# Reading the interface between a minibinder and a DinB family protein

The starting design was a 69-residue minibinder that laid two helices across a largely helical face of its target, a DinB family protein from the PVC group.

Target sequence: MPLTTVINESFDRSFTLYRDLIESIEESTLSSKLARLPSNTLGLQLWCVIGARESFSKAIQANQWSGFSCSLENTDNKVSVAEALHRSESAVSEALETIAEFSDVQNRLIIDLLEHEAAHHGQLIRYLYGLKLTIPASWKSKYALD

Starting binder sequence: QSREERLAEKLLRLMEKFEAGAQRVAQLGKKAGESGSEADDEELQRAMRELKREFGRDWQEFQREVARQ

Predicted starting complex, target first:
């Protein structure tokens, strides 16, 4: 079984989760924070996901870390966030396609990015329950949520 | 059985372990969201760090095995 196939399938599943999430939430929710503890807004959580995808994809293609940046300018705008999620998916897919043989650095960056995707699933579930949001069907299925 | 079969089995076990870690992080996210407590948030943060640490080590071991010819 090719390693890139397994990795690509794992990213595709996460891409679907994030697309379903942004599609299901109201725009006003993007500026929401959790009430009891200091927290980022929901939009800033998505900014982190997008920025990591863009920054790790650039680093994978360059075979070295080159800093964090994110193209999302407005975390409170649903169309902007959805478009940035889409661009970030393309960046990841392109980076994985251009590599005939992964170096040790590239493999570590790929795995760090996959771990980042999963870690933010947990963070976003905290927002889904803490803000009592509608949980998308794909998230219910993946994580047995109610 | 063949080297290819052994590597495929290890890859599947690695991915199962990753998915189990992701499921644990998800359940802790639910718990922290429901309670809003600092202790539950700390537990979630620890699980997120552990996911990275555990999977990263297992992955490095797997990659070294793939490289051996």
């Amino acid at each position: 079984m090719p390693l890139t196939t397994v990795i690509n399938e794992s990213f595709d599943r996460s891409f679907t989760l994030y697309r379903d999430l942004i599609e299901s939430i109201e725009e006003s929710t993007l500026s929401s924070k959790l009430a009891r503890l200091p927290s980022n807004t929901l939009g800033l959580q998505l900014w982190c996901v997008i920025g990591a995808r863009e920054s790790f994809s650039k680093a994978i293609q360059a075979n070295q870390w080159s800093g964090f940046s994110c193209s999302l300018e407005n975390t409170d705008n649903k169309v902007s966030v959805a478009e940035a999620l889409h661009r970030s998916e393309s960046a990841v897919s392109e980076a994985l396609e251009t590599i005939a043989e992964f170096s040790d650095v590239q493999n570590r960056l790929i795995i760090d990015l996959l771990e980042h995707e999963a870690a933010h699933h947990g963070q976003l579930i905290r927002y889904l329950y803490g803000l009592k949001l509608t949980i998308p069907a794909s998230w219910k299925s993946k994580y047995a949520l109610d | 059985q063949s080297r290819e079969e052994r590597l495929a089995e290890k890859l599947l076990r690695l991915m199962e372990k990753f998915e189990a870690g992701a499921q644990r992080v998800a359940q802790l996210g639910k718990k922290a969201g429901e309670s809003g407590s600092e202790a539950d948030d700390e537990e979630l943060q620890r699980a997120m760090r552990e996911l990275k640490r555990e999977f990263g080590r297992d992955w490095q071991e797997f990659q070294r095995e793939v490289a051996r010819q």

At one end, binder Leu11, Met15, Phe18, Phe55 and Trp59 covered a hydrophobic patch including target Leu3, Val6, Ile7, Ile111 and Leu114. Farther along, the first helix ran past target Lys142, Tyr143 and Tyr129, and both helices met target Arg126.

All structures and outcomes here reflect computational predictions, not laboratory measurements. Each mutant was built on and compared with the baseline, the best design up to that point.

## 1. Glu19Gln and Lys30Tyr

On the first helix, Glu19 formed a salt bridge with target Lys142, while Lys30 paired with target Asp146 and lay against Tyr129. Together, the substitutions made for a far worse predicted binder. Gln19 hydrogen-bonded to Lys142 and Tyr30 still met Tyr129, but both salt bridges were gone. Losing one or both may explain the drop.

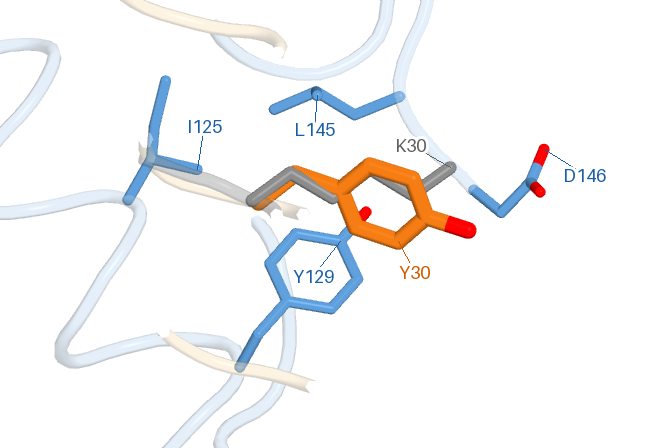
Lys30Tyr, with the old side chain gray, the new one orange, and target Ile125, Tyr129, Leu145 and Asp146 blue. Throughout, dashed lines are the polar contacts of just the one model drawn; the text follows the consensus of the predictions, so the two can differ.

## 2. Val25Ala and Ala32Lys

Also on the first helix, Val25 grazed target Ala118, Ala119 and Gly122, and Ala32 rested on target Arg126. The mutant's predicted affinity trailed far behind the baseline's. The binder adopted a different pose, in which neither new residue held a steady contact. Either the smaller side chain at 25 or the longer, charged one at 32 could have unseated it.

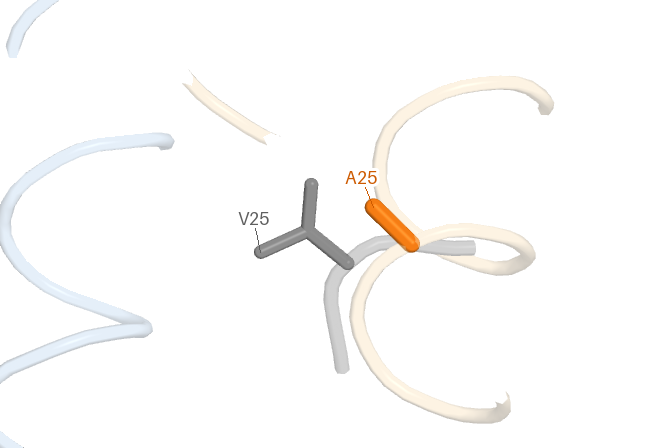
Val25Ala, with the old binder laid onto the new pose and no target residue near enough to draw.

## 3. Ala32Lys

Here only the alanine against target Arg126 changed. With this substitution, the binder was expected to bind far less tightly. The pose again changed, leaving Lys32 just brushing target Ala35. Lysine alone was thus enough to do the damage, probably because a long, positive side chain fitted poorly beside the arginine.

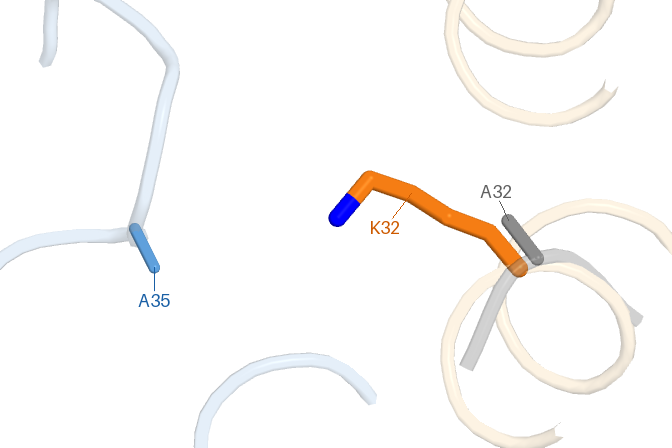
Ala32Lys near target Ala35, with the old binder laid onto the new pose.

## 4. Glu19Tyr

This substitution replaced the first-helix partner of target Lys142. The mutant roughly kept its predicted affinity and was not carried forward. Tyr19 hydrogen-bonded to target Ser10 and Arg13, perhaps compensating for the lost salt bridge. That this bridge was replaceable cast some suspicion on Lys30Tyr in the first mutant, although glutamine at 19 need not have behaved like tyrosine.

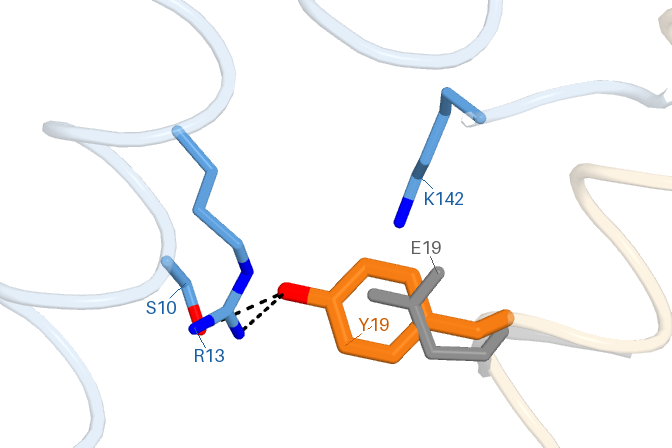
Glu19Tyr with target Ser10, Arg13 and Lys142.

## 5. Phe18Lys and Met48His

Phe18, on the first helix, covered target Leu114, Glu115 and Ala118; Met48, on the second, lay over target Ala119 and Gln123. The pair made for a worse binder in the prediction. Lys18 formed a salt bridge with Glu115 in place of the ring's broad packing, and His48 retained only Ala119. The new charge pair apparently could not repay the nonpolar contact lost across the two sites.

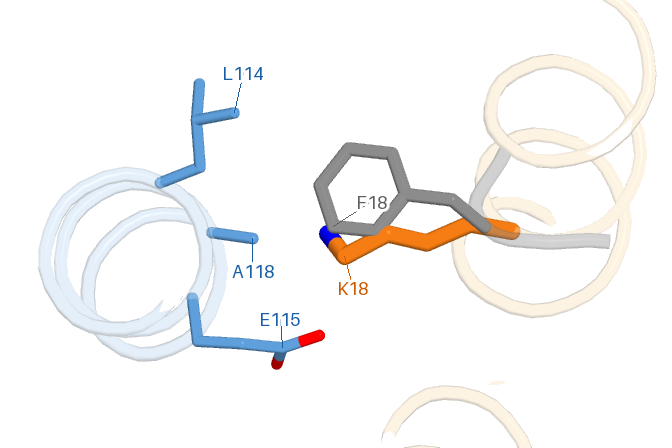
Phe18Lys with target Leu114, Glu115 and Ala118.

## 6. Gln45Lys

Gln45, on the second helix, made only glancing contact with target Gln123. The computed affinity with lysine fell below the baseline's. Lys45 found no steady partner, and packing rearranged around the distant target Leu3 and Val6. The local contacts offered no clear explanation.

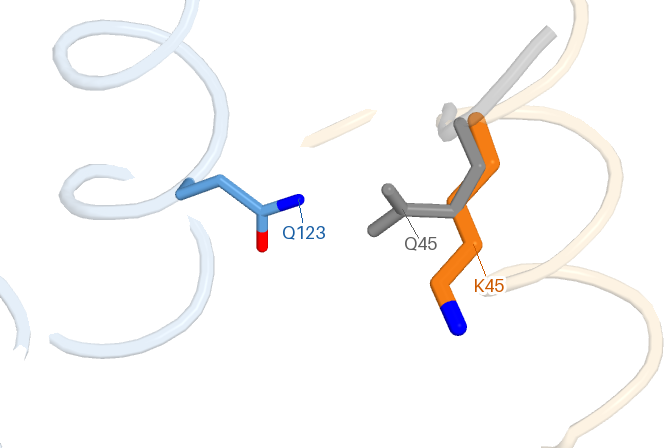
Gln45Lys with target Gln123.

## 7. Gly33Glu and Gln60His

Gly33, late in the first helix, skimmed target Arg126, Tyr129 and Gly130, while Gln60 on the second brushed target Arg108. After these substitutions, the binder was predicted to hold the target far less tightly. Glu33 made salt bridges with target Arg36 and Lys132, and His60 had no steady contact. The pose had shifted, taking binder Phe18 off target Leu114 and Glu115. A side chain at 33 may have displaced the helix, though its effect was not isolated.

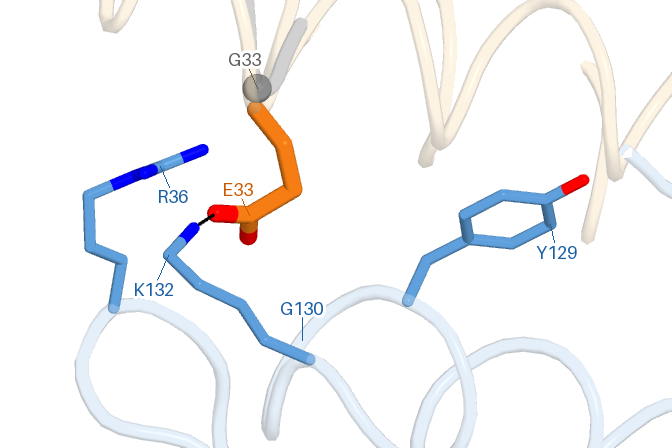
Gly33Glu with target Arg36, Tyr129, Gly130 and Lys132, the old binder laid onto the new pose.

## 8. Phe62Tyr

Phe62 sat late in the second helix, just within reach of target Leu3. The tyrosine mutant kept about the same modelled affinity, and the baseline stood. Tyr62 made no steady target contact, so this peripheral site presumably had room for a hydroxyl but little use for one.

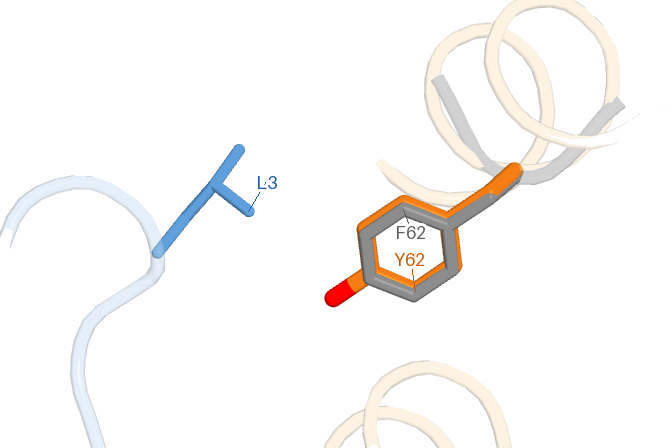
Phe62Tyr with target Leu3.

## 9. Asp41Asn

Asp41, on the second helix, lay against target Leu37 and formed a salt bridge with target Arg126. Asparagine made for a better predicted binder, which became the baseline. Asn41 both hydrogen-bonded to Arg126 and packed against it. A neutral amide is cheaper to strip of water than a carboxylate, which may have outweighed the loss of the charge pair.

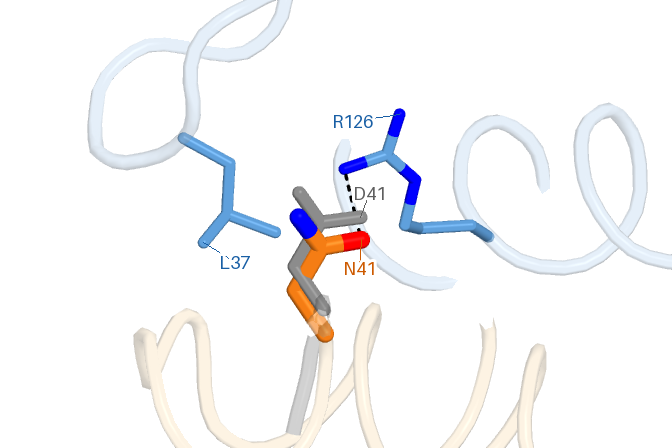
Asp41Asn with target Leu37 and Arg126.

## 10. Phe62Leu

In the baseline carrying Asn41, Phe62 had no steady contact with the target. The affinity predicted with leucine trailed that of the baseline. Leu62 grazed target Leu3, and binder Gln63 gained packing on target Asn107, neither of which explained the loss. Since tyrosine had been tolerated, an aromatic ring here may have supported the binder's own structure.

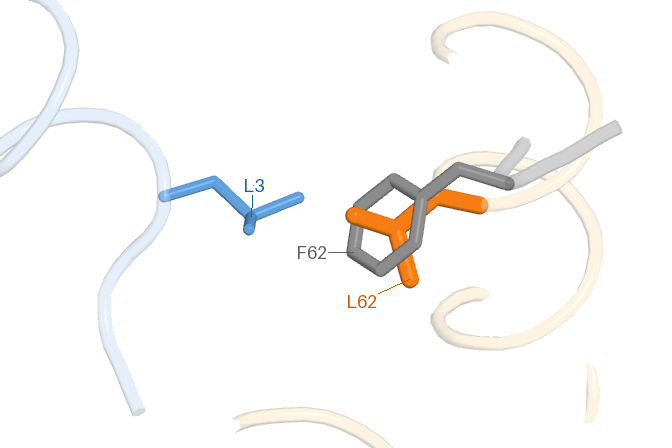
Phe62Leu with target Leu3.

## 11. Gly33Asp and Glu38Asp

Gly33 lay lightly against target Arg126, Tyr129 and Gly130, and Glu38, early in the second helix, skirted the target loop at Leu37 and Pro38. With two aspartates, the binder was expected to bind much more weakly. Asp33 only brushed Tyr129 and Gly130, and Asp38 had no steady partner. As in the Gly33Glu mutant, the pose shifted and binder Phe18 lost packing, strengthening the suspicion that position 33 had little room.

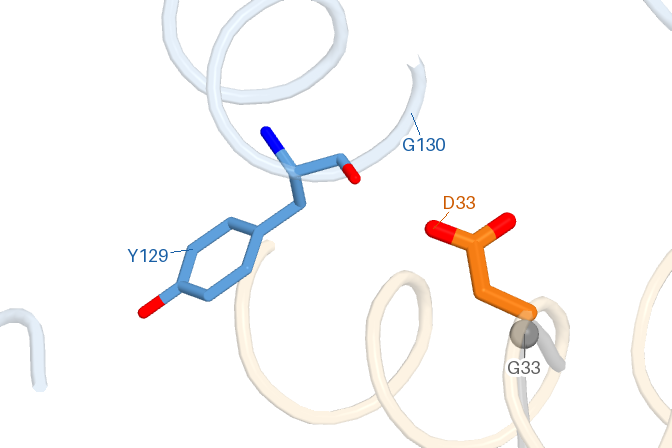
Gly33Asp with target Tyr129 and Gly130, the old binder laid onto the new pose.

## 12. Ala26Ile and Lys52Asn

Ala26, on the first helix, nestled against target Tyr143, while Lys52 on the second lay along target Glu115. This mutant suffered a large loss of predicted affinity. It could not be placed reliably on the target, so its contacts were unreadable. Crowding by the branched isoleucine was plausible, but so was the loss of a long, positive side chain beside Glu115.

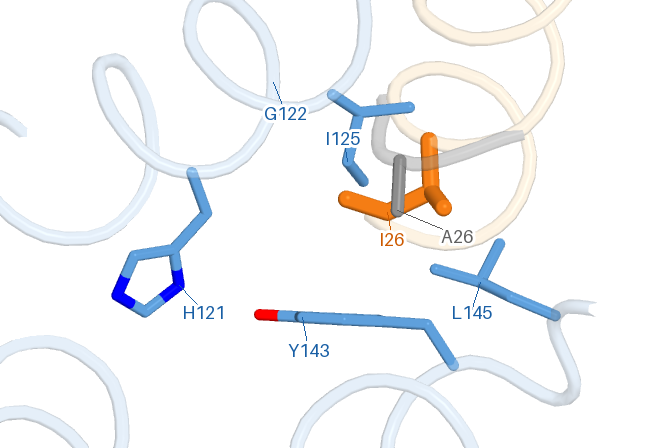
Ala26Ile with target His121, Gly122, Ile125, Tyr143 and Leu145.

## 13. Ala32Met and Glu38His

These sites flanked the turn between the helices, with Ala32 against target Arg126 and Glu38 just reaching target Leu37 and Pro38. The substitutions made for a far worse modelled binder. Yet Met32 still met Arg126, and His38 settled against both loop residues, so these contacts did not explain the result. Bulk at 32 was a possible cause, consistent with Ala32Lys, but the histidine could not be excluded.

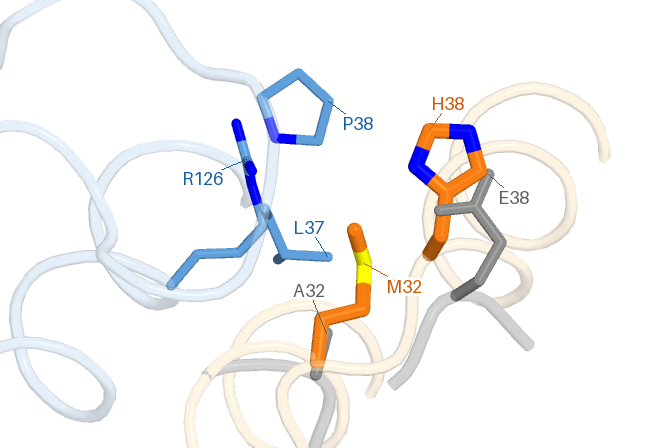
Ala32Met and Glu38His with target Leu37, Pro38 and Arg126.

## 14. Ala26Lys and Gly33Tyr

Two small first-helix residues were enlarged: Ala26, against target Tyr143, and Gly33, near target Arg126, Tyr129 and Gly130. The computed affinity fell far short of the baseline's, and no dependable binding arrangement emerged. This fitted the idea that the helix needed small residues to approach the target closely, without showing which site mattered more.

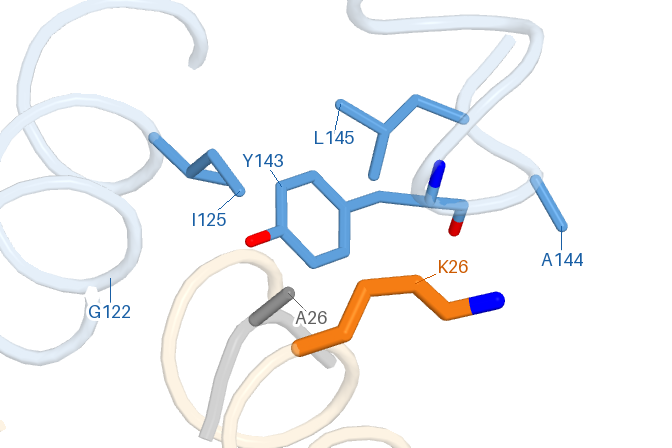
Ala26Lys laid onto the earlier design's pose, with target Gly122, Ile125, Tyr143, Ala144 and Leu145.

## 15. Ala22Lys and Leu44Phe

Ala22, on the first helix, scarcely reached target Ala118 and Tyr143; Leu44, on the second, leaned on target Arg126. Following these substitutions, the binder was predicted to bind more tightly, and both joined Asn41 in the baseline.

Phe44 spread across target Gly122, Gln123 and Arg126, while Lys22 packed against Ala118 despite approaching the like charge of target Lys142. Glycine leaves a helix surface open, which may have suited a flat ring, and lysine's long stem can supply nonpolar contact. Either substitution, or both, could have produced the gain.

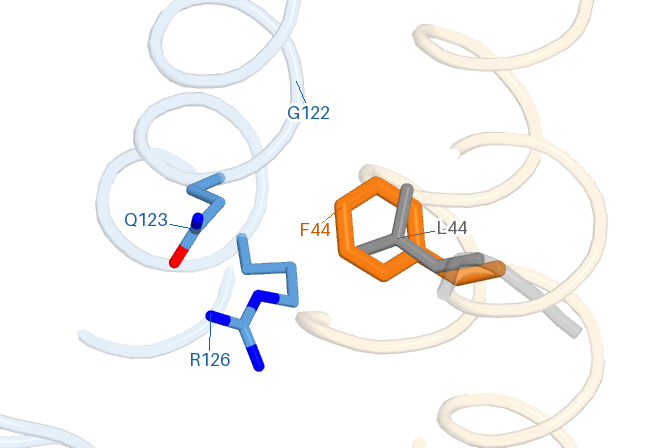
Leu44Phe with target Gly122, Gln123 and Arg126.

## 16. Met48Leu and Trp59Phe

On the second helix, Met48 covered target Ala119 and Gln123, and Trp59 covered target Leu3, Ile7 and Ile111. The mutant approximately kept its predicted affinity, leaving the baseline in place. Leu48 preserved both contacts, while Phe59 exchanged Ile7 for target Asn107. Both replacements stayed hydrophobic and apparently filled their sites adequately.

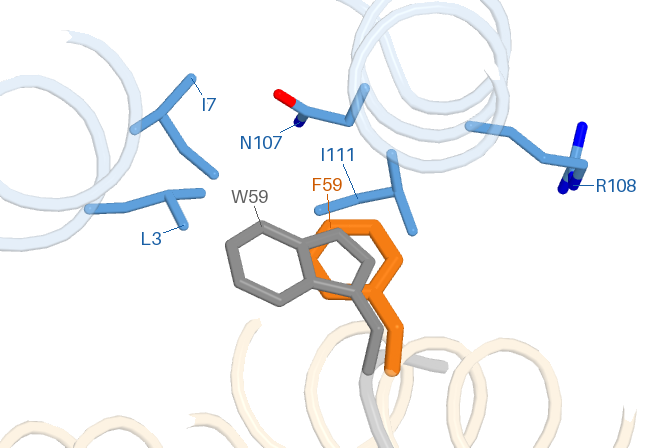
Trp59Phe with target Leu3, Ile7, Asn107, Arg108 and Ile111.

## 17. Leu11Phe and Trp59Phe

Leu11, on the first helix, rested on target Leu3 and Val6, adjoining the patch under binder Trp59. Two phenylalanines made for an essentially unchanged predicted binder and were not retained. Phe11 additionally reached target Ile7, and Phe59 lay against target Asn107, Arg108 and Ile111. Binder Phe18 and Phe55 both lost target Leu114, so the packing seemed merely redistributed.

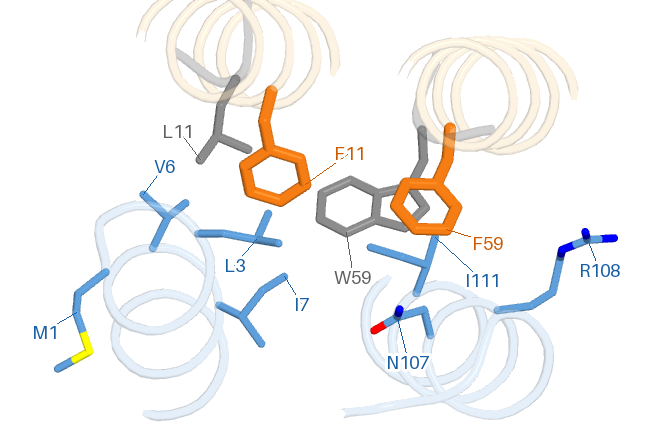
Trp59Phe and Leu11Phe with target Met1, Leu3, Val6, Ile7, Asn107, Arg108 and Ile111.

## 18. Leu11Phe

The leucine over target Leu3 and Val6 was now replaced alone. The binder was expected to bind about as tightly as the baseline, which stayed unchanged. Again Phe11 added target Ile7 while binder Phe18 and Phe55 left target Leu114. That exchange therefore needed only Leu11Phe, and its gains and losses probably cancelled.

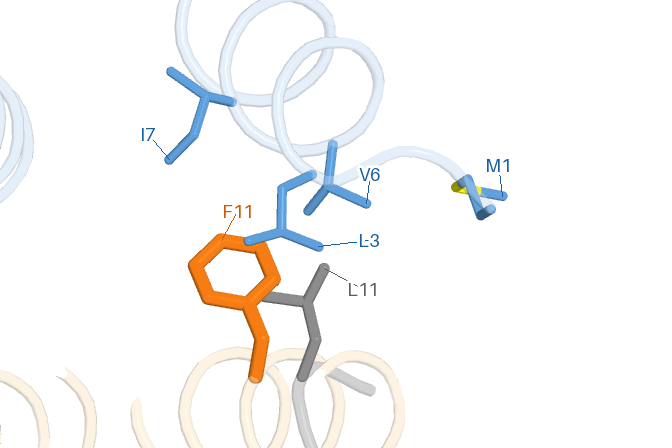
Leu11Phe with target Met1, Leu3, Val6 and Ile7.

## 19. Met48Leu

Here only the methionine against target Ala119 and Gln123 changed. The mutant kept roughly the same computed affinity and was not adopted. Leu48 packed against Ala119 alone, suggesting that a nonpolar side chain there sufficed without also reaching Gln123.

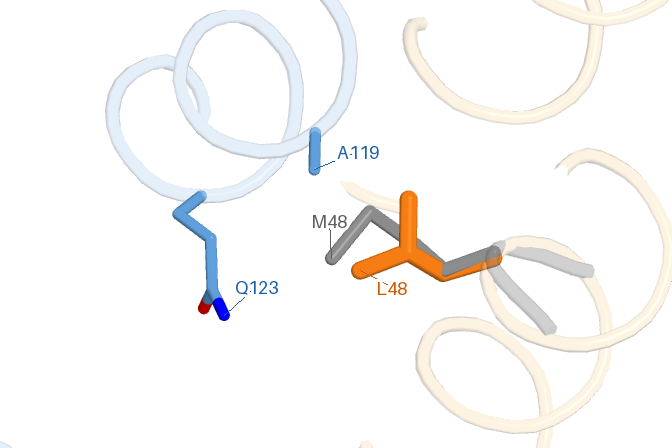
Met48Leu with target Ala119 and Gln123.

## The final design and what the target favors

The best design was mutant 15, carrying Ala22Lys, Asp41Asn and Leu44Phe. It was predicted to bind far better than the start, with a confidently modelled interface.

Final binder sequence: QSREERLAEKLLRLMEKFEAGKQRVAQLGKKAGESGSEADNEEFQRAMRELKREFGRDWQEFQREVARQ

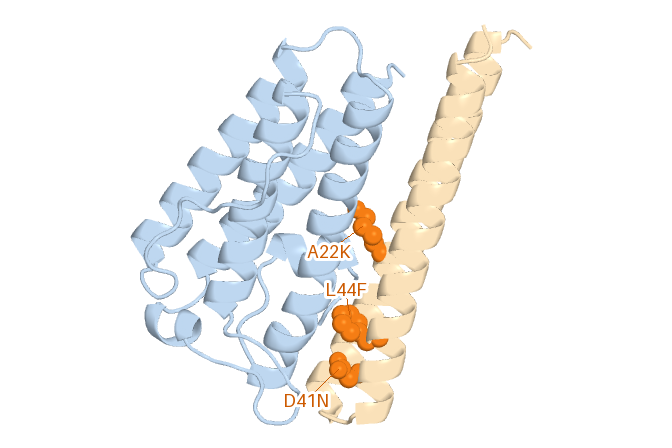
The whole final complex, with the target pale blue, the binder pale orange and the substituted side chains as orange spheres.

The predictions favored hydrophobic cover from binder Leu11, Met15, Phe18, Phe55 and Trp59 over the target surface around Leu3, Val6, Ile111 and Leu114, with binder Met48 on target Ala119. Phenylalanine at 11, leucine at 48 and, in double mutants, phenylalanine at 59 were tolerated without benefit. Peripheral position 62 fared best with an aromatic ring.

Around target Arg126, they favored neutral asparagine over aspartate at binder position 41, and phenylalanine at 44 in combination with lysine at 22, which reached target Ala118. Binder Gln23 and Gln27 supplied hydrogen bonds to the target backbone at Lys142 and Tyr143, and binder Lys30 paired with target Asp146. Position 19 accepted either glutamate or a hydrogen-bonding tyrosine.

The predictions also favored keeping binder Ala26, Ala32 and Gly33 small, although only position 32 was tested alone. They argued against lysine at 32 or 45, against polar residues at 18 and 48 together, and against gaining salt bridges at the expense of the established pose and its hydrophobic packing.